Engineer: The target is a class I SAM-dependent methyltransferase: MTLLTETSLEPFIALLKAQGRHAVLDVCCGPGDDGLRFVQAGIHYTGVDPFDGNVRYAMARRLSVSVAEPSRLPFAANTFPAVWAVQSLEGLTADQAEDVMRELERVAEPGAPIAVVLP

The starting nanobody, numbered sequentially along its chain, is: QVQLVESGGGSVQAGGSLRLSCVASGDTSSINLMGWFRQAPGKEREGVAALRTRSGRTYYADSVKGRFTVSLDNAKNTVYLQMNSLKPEDTALYYCAAASRIIIIGGGGFNADYWGQGTQVTVSA

The predicted pose of the binder on its target:
């Protein structure tokens, strides 16, 4: 899972640049490892994670992050031109995963790429 | 490994309909997304429609919404693309595609792991 995520991050960044997308929402961002890479690539970064410890760690790394549940994101519809959510569905039931997917789709701009790992 | 074989392409006049089929075989239990791309001569391949195999959720490119419908018959491991109200600009080589684990969904497109060989659709004025 972690290795697969690392392999997919660079292709996703390349896709964003090719499509002229300059911002990303990272859902279930953890301690911010992917966030550092997005910032390095010049992409405006917003992250959320349900666990306060992860958010505090990512904030200490100077990332723009906040605490939020992936099934109830604190953003308006059609806000982000890209969504990186490769950790957001881990361990969920099918119904729980669908709730998260609905939120990811809601906050994404029409046609925006949404990256997830399906169970 | 997964193999995808398309069929159902052909020639039709504008306003007509065609139904494409794609049969999946091999290790299909790992497939989480199936769908269709198309490529017209001299153009980049573009996503057309996609379907999440477990939930049935569908996604479409804006250019085909309301005209095309993607569906899946799990018993036959077959995904369909029903194309109605066809236009000359729908002329292209249509590819079946599938993805297993990491899915990048944008409109009707996704990051496919497996591709079919393509079936030609030609729409005359």
């Amino acid at each position: 899972m972690t290795l697969l995520t690392e392999t997919s991050l660079e292709p996703f960044i390349a896709l964003l640049k090719a499509q002229g997308r300059h911002a990303v929402l990272d859902v279930c961002c953890g301690p911010g490892d992917d966030g550092l890479r997005f910032v390095q690539a010049g992409i405006h970064y917003t992250g959320v994670d349900p666990f306060d410890g992860n958010v505090r760690y990512a904030m200490a790394r100077r990332l723009s992050v906040s605490v939020a549940e992936p099934s109830r994101l604190p953003f308006a519809a059609n806000t982000f031109p890209a969504v990186w959510a490769v950790q957001s569905l881990e361990g969920l039931t099918a119904d729980q995963a669908e709730d998260v997917m609905r939120e990811l789709e809601r906050v994404a701009e029409p046609g925006a790429p949404i990256a997830v790992v399906l169970p | 490994q997964v193999q995808l074989v398309e069929s159902g392409g052909g020639s039709v006049q504008a306003g007509g309909s065609l139904r494409l089929s794609c049969v999946a075989s091999g290790d299909t239990s790992s497939i989480n997304l199936m769908g269709w791309f198309r490529q017209a001569p001299g153009k980049e391949r573009e996503g057309v429609a996609a379907l999440r195999t477990r939930s049935g959720r569908t996604y479409y490119a804006d250019s085909v919404k309301g005209r095309f419908t993607v569906s899946l018959d799990n018993a036959k491991n077959t995904v369909y693309l029903q194309m109605n109200s066809l236009k000359p600009e729908d002329t292209a080589l249509y590819y079946c595609a599938a993805a297993s684990r990491i899915i990048i969904i944008g409109g009707g497109g996704f990051n496919a792991d497996y591709w079919g060989q393509g079936t030609q659709v030609t729409v005359s004025a």

Analyst: All structures and outcomes here come from computation, and none from experiment.

Engineer: The first step is R52Y, in the binder's CDR2. What does it do?

Analyst: R52 forms a salt bridge with target E98 and rests against target M101. With tyrosine, the design comes out far behind the start in the prediction and has no reliable pose. A neutral ring cannot replace the charge pairing, which is the likely cause.

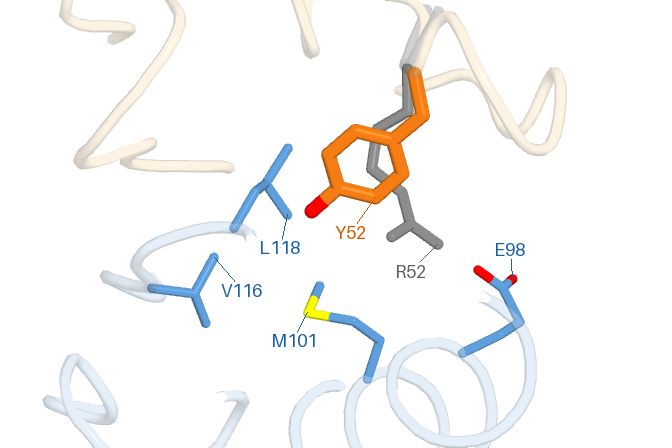
R52Y beside target E98, M101, V116 and L118, with the old side chain gray, the new one orange and target residues blue. Each close-up shows one of several predicted models, with close polar atoms joined by dashes; some don't hold up in repeat predictions, and the text doesn't count them.

Engineer: What about N32I in CDR1, together with R101Y and I102V in CDR3?

Analyst: N32 touches target L118. Binder R101 touches target L4 and pairs its backbone with that of L118, while I102 lies against target L4, S8 and V117. The modelled interface deteriorates sharply. The binder's placement becomes uncertain, and the loss cannot be assigned to any one edit.

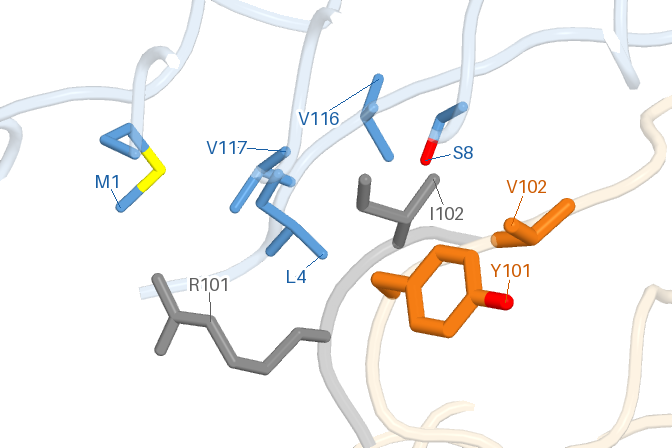
R101Y and I102V, overlaid on the earlier pose, near target L4, S8 and V117.

Engineer: And I104P, further along CDR3?

Analyst: I104 sits on target F12, P113 and A115. Proline is expected to reduce affinity greatly, and no dependable pose emerges. The neighbouring I103 and I105 make backbone hydrogen bonds with a target strand, so proline probably distorts that pairing while also covering less of the hydrophobic patch.

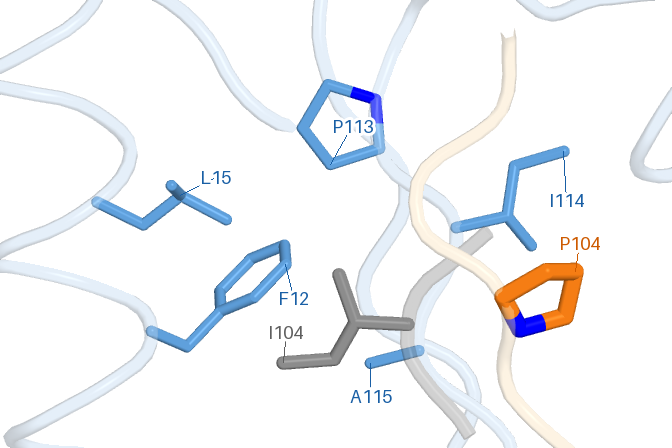
I104P, overlaid on the earlier pose, near target F12, P113 and A115.

Engineer: How does R57L in CDR2 fare?

Analyst: R57 makes a salt bridge with target E105. The variant comes out behind in the prediction, without a well-defined pose. Leucine offers nothing to a carboxylate, so the missing positive charge is a plausible reason.

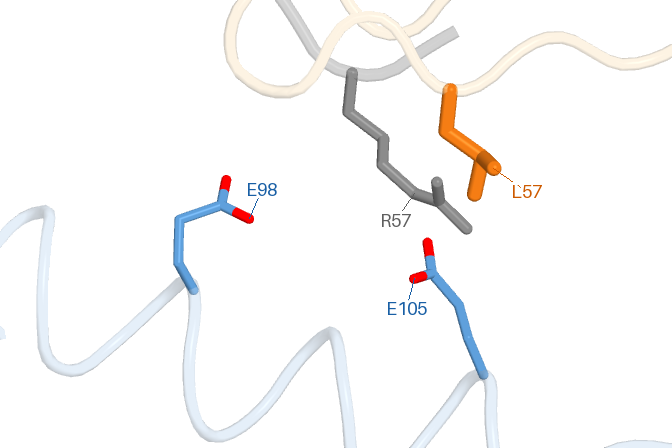
R57L with target E98 and E105.

Engineer: What happens with N32S?

Analyst: The CDR1 asparagine leans on target L118. With serine the modelled interface improves, and this becomes the best design so far. S32 still touches L118, while binder I103 gains packing against target V116 and binder I102 loses its contact with target S8. A smaller side chain may let CDR3 settle closer to the target strand.

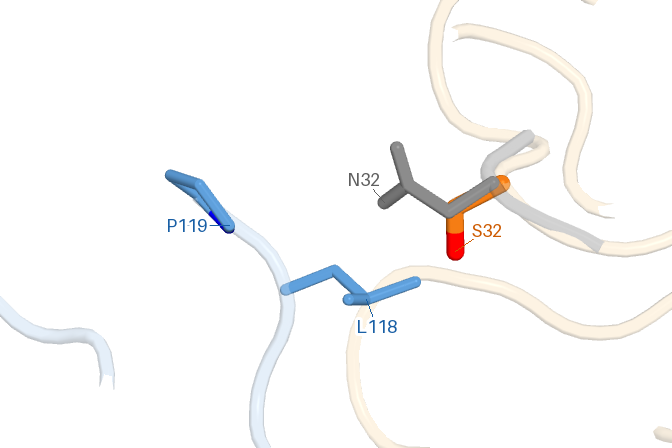
N32S next to target L118 and P119.

Engineer: With S32 carried forward, what do S55N and Y59F in CDR2 do alongside R101G?

Analyst: S55 touches target E98, and Y59 both contacts and hydrogen bonds to target E105. Binder R101 lies against target V117 and bonds to the backbone of L118. This combination falls far behind the best design so far in the prediction and cannot be placed with confidence. Phenylalanine lacks the bonding hydroxyl and glycine may loosen the loop, but the individual effects are not separated.

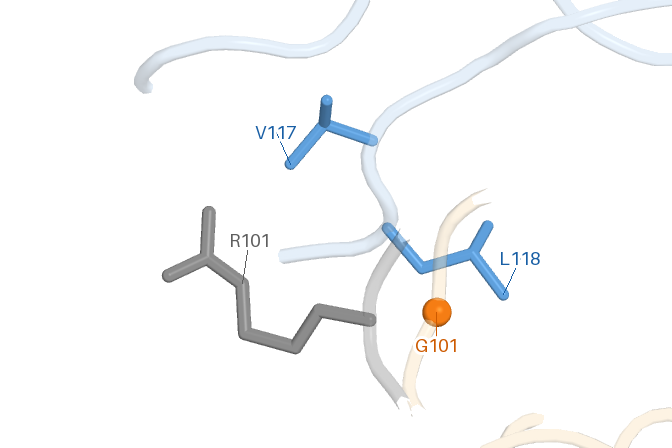
R101G, overlaid on the earlier pose, by target V117 and L118.

Engineer: The next step combines I104V, I105Y and G109S, all in CDR3. What follows?

Analyst: I104 touches target F12 and A115, I105 pairs its backbone with target I114, and G109 has no lasting contact. The set is expected to enhance affinity, and all three edits are carried forward. V104 keeps the same partners, and S109 still has no steady one. Binder Y105 retains the backbone bond, packs against target M101, E105 and I114, and hydrogen bonds to that glutamate. Elsewhere, binder I102 picks up target V117, and binder R57 comes near the like-charged target R102. Tyrosine suits a site that mixes hydrophobic and acidic groups, although no variant isolates its share of the gain.

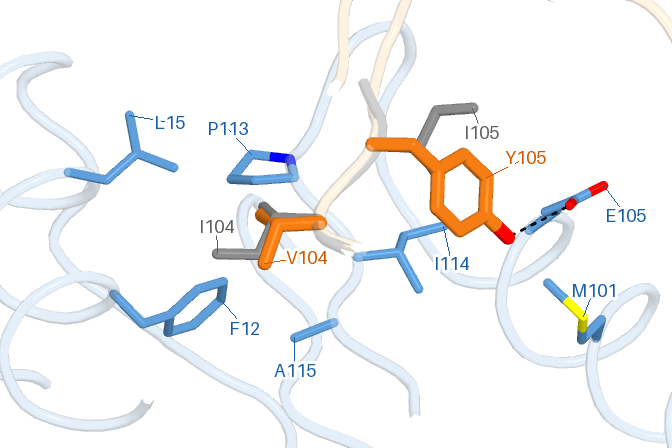
I105Y and I104V among target F12, M101, E105, I114 and A115.

Engineer: On that design, what does R52M do?

Analyst: R52 still pairs with target E98 and touches target M101. The modelled interface deteriorates greatly. Methionine contacts target M101 and L118 but cannot form the salt bridge. Binder R57 now pairs with E98, while binder S55 loses that residue and I102 loses target L4. Hydrophobic contact apparently cannot stand in for arginine here.

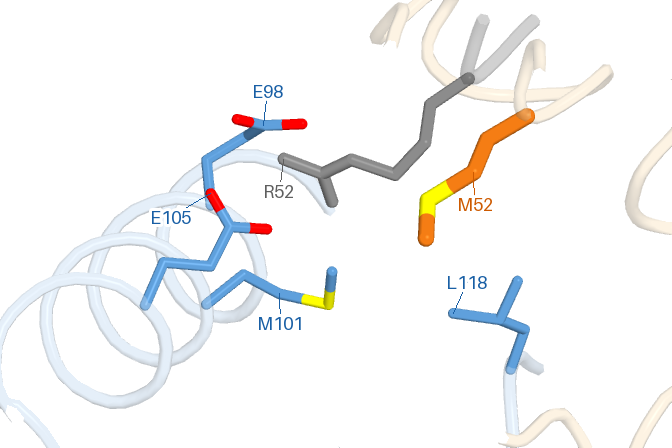
R52M with target E98, M101, E105 and L118.

Engineer: How about V104S?

Analyst: The valine rests on target F12 and A115. Serine comes out behind in the prediction. It reaches the same residues, though binder S55 no longer touches target E98. A small polar group is probably a poorer match for this nonpolar patch.

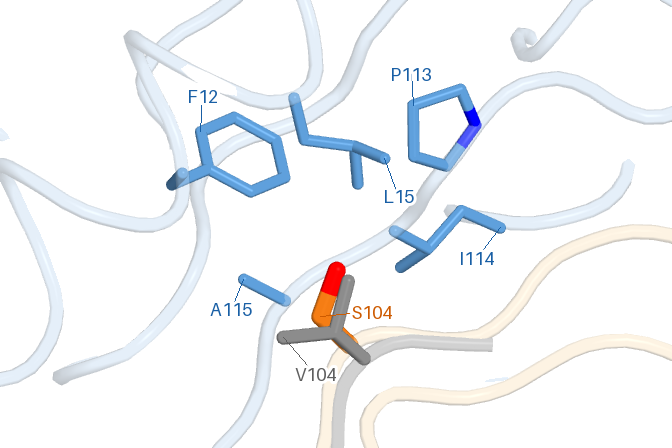
V104S near target F12, L15 and A115.

Engineer: What is the effect of Y105E in the binder?

Analyst: The tyrosine lies against target M101, E105 and I114, with hydrogen bonds to the glutamate and the I114 backbone. The edit is expected to reduce affinity severely, and it leaves no trustworthy pose. It removes the ring and would put a negative charge beside target E105, so lost packing and repulsion may both contribute.

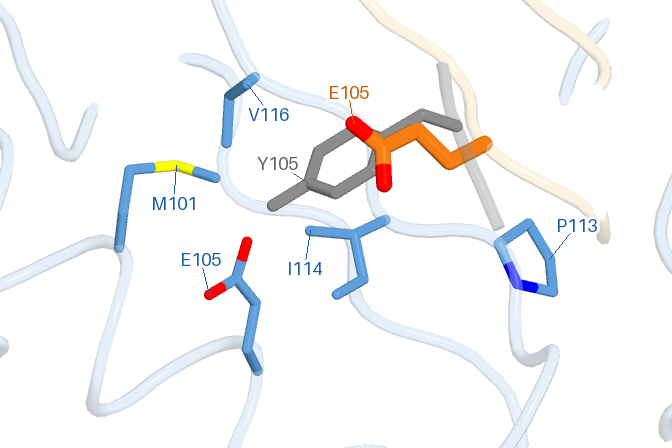
Binder Y105E near target M101, E105 and I114.

Engineer: And R52S combined with I103L and G106E in CDR3?

Analyst: R52 holds target E98 and M101. I103 pairs its backbone with target V116 and packs against both V116 and L118, while G106 only grazes target G111 and A112. The prediction puts this variant far behind, with its placement unresolved. Losing R52 could be enough, given the single edits there, so this says little about the other two.

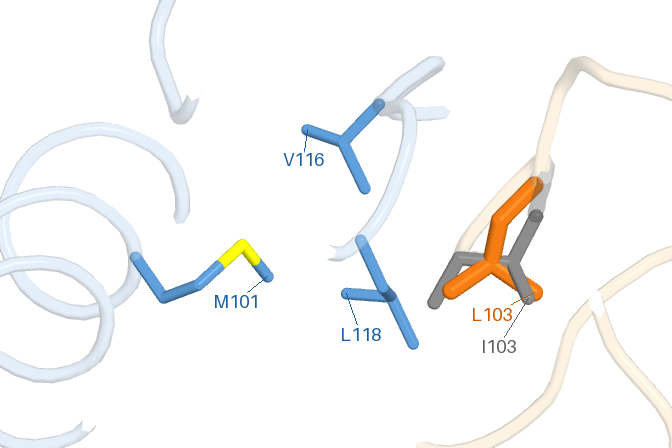
I103L with target M101, V116 and L118.

Engineer: What does R52F give on its own?

Analyst: It again replaces the arginine that bridges to target E98 and touches M101. The modelled interface deteriorates by a wide margin. Like methionine, phenylalanine settles against target M101 and L118, with binder R57 taking up E98 and S55 losing it. Tyrosine, methionine and phenylalanine all lack the charge, which suggests that the salt bridge needs to come from this position.

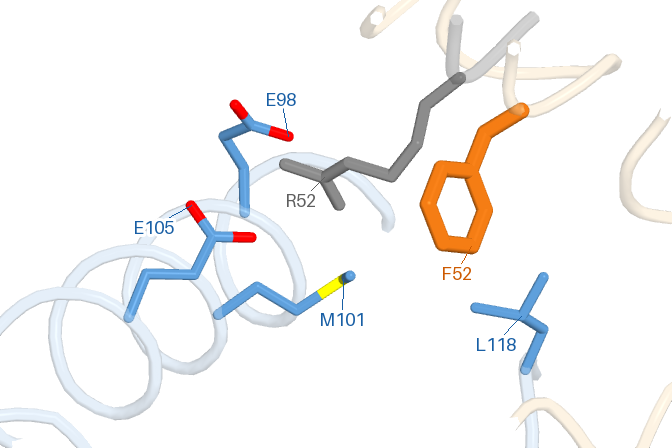
R52F with target E98, M101, E105 and L118.

Engineer: How does G106S compare?

Analyst: The glycine just brushes the target loop at G111 and A112. Serine is expected to reduce affinity. It makes firmer contact with target G111, and binder R57 gains a salt bridge to target E98, so the contacts do not explain the loss. The binder's loop may need a backbone shape that glycine adopts more easily.

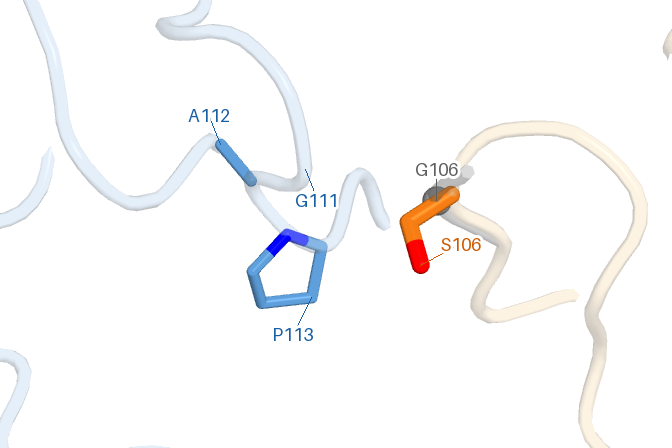
G106S beside target G111, A112 and P113.

Engineer: What about S55N, R101M and I102W together?

Analyst: S55 touches target E98, binder R101 pairs with the backbone of target L118, and I102 contacts target L4 and V117. The design comes out far behind in the prediction, and no convincing pose is found. Tryptophan may be too bulky, but either accompanying edit could also be responsible.

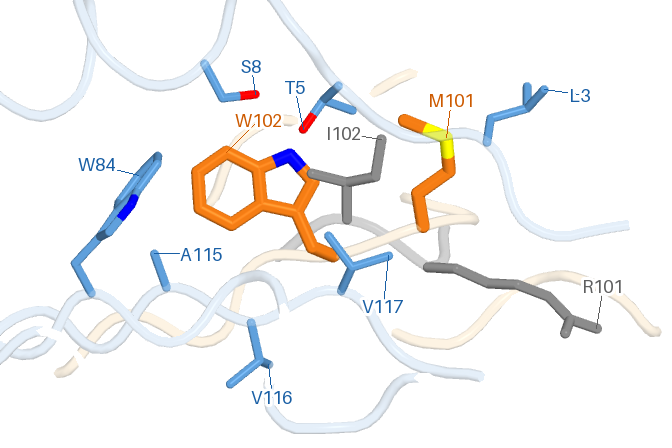
I102W and R101M near target S8, W84 and V117.

Engineer: And R52K with R101V and I103Y?

Analyst: R52 engages target E98 and M101. Binder R101 and I103 bond to the backbones of target L118 and V116 respectively, and I103 packs against both. A large reduction in affinity is expected, and the binder's position is uncertain. Lysine keeps the charge with a shorter reach, and tyrosine might crowd the strand, but this step cannot show whether any of the edits would be tolerated alone.

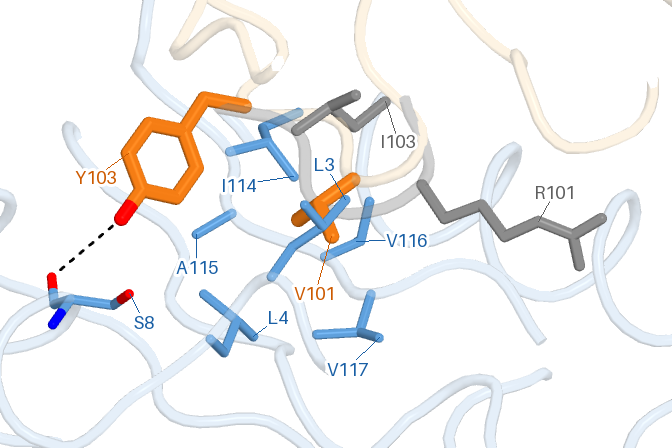
I103Y and R101V near target L4, A115, V116 and V117.

Engineer: What happens with I102Y?

Analyst: The isoleucine touches target L4 and V117. The modelled interface improves greatly, making this the best design so far. Y102 keeps V117 and exchanges L4 for target S8 and V86, while binder S55 loses its contact with target E98. The ring probably fills the space between the target's helix and strand more fully. Valine may be too small for that space and tryptophan too large, though both appear only alongside other edits.

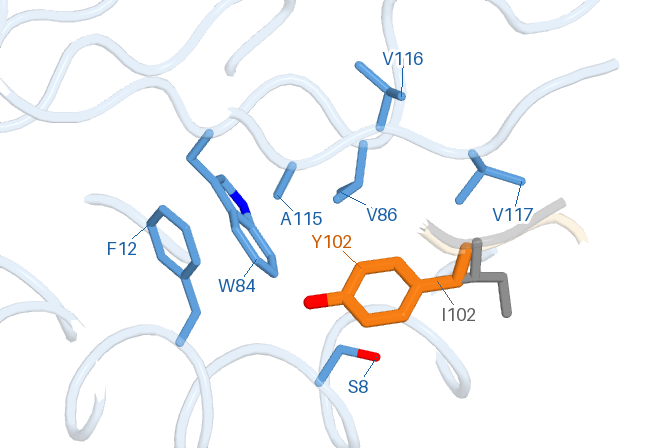
I102Y among target S8, F12, W84, V86 and V117.

Engineer: With Y102 in place, what does G106L do?

Analyst: G106 still only skims target G111 and A112. Leucine comes out far behind in the prediction. It contacts target P113, while binder Y102 gains target A115 and R57 touches target E98. However, binder R52 loses target M101, and Y59 loses both its packing and its hydrogen bond with target E105. Making room for the side chain seems to shift CDR2, and the smaller loss with serine also fits a position with little room.

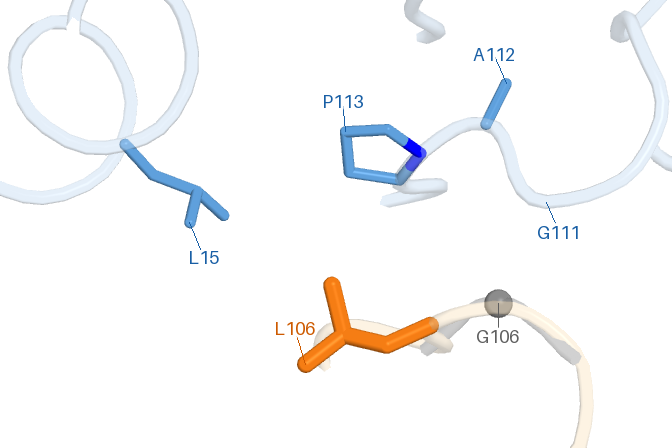
G106L near target L15, G111, A112 and P113.

Engineer: How does R101S fare?

Analyst: Binder R101 pairs backbone to backbone with target L118 and makes a further hydrogen bond to that residue's backbone. The prediction is essentially level, so the best design so far keeps its arginine. Serine preserves the backbone pairing and drops the further bond, suggesting that the main chain does most of the work here.

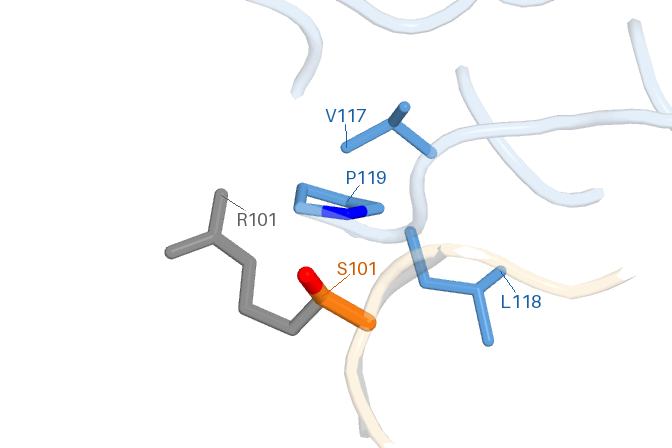
R101S beside target V117, L118 and P119.

Engineer: Which design is best overall?

Analyst: The one carrying N32S, I102Y, I104V, I105Y and G109S. It comes out far ahead of the start in the prediction, with a confidently modelled interface. Its sequence is: QVQLVESGGGSVQAGGSLRLSCVASGDTSSISLMGWFRQAPGKEREGVAALRTRSGRTYYADSVKGRFTVSLDNAKNTVYLQMNSLKPEDTALYYCAAASRYIVYGGGSFNADYWGQGTQVTVSA

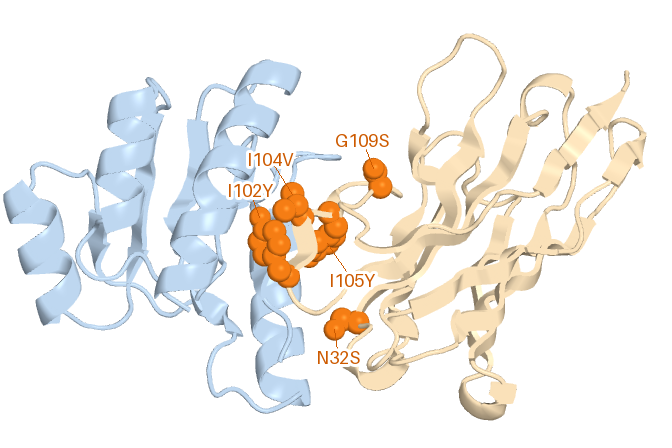
The whole final complex, with the target pale blue, the binder pale orange and side chains that differ from the start as orange spheres.

Engineer: So what does this target want from a binder?

Analyst: The predictions favor a CDR3 that runs along the target strand, with binder positions 101, 103 and 105 making backbone hydrogen bonds to target L118, V116 and I114. On that stretch they favor tyrosine at 102, the clearest single gain, with isoleucine retained at 103 and a branched hydrophobic residue at 104 against target F12 and A115. Tyrosine at binder 105 supplies both packing and a hydrogen bond to target E105, while binder 101 accepts serine about as well as arginine.

In CDR2 they favor keeping R52 opposite target E98, and R57 and Y59 opposite target E105. In CDR1, a small serine at 32 suits the spot beside target L118. The binder changes to avoid are neutral replacements for R52 or R57, proline or serine at 104, an acid at 105, and added bulk at G106.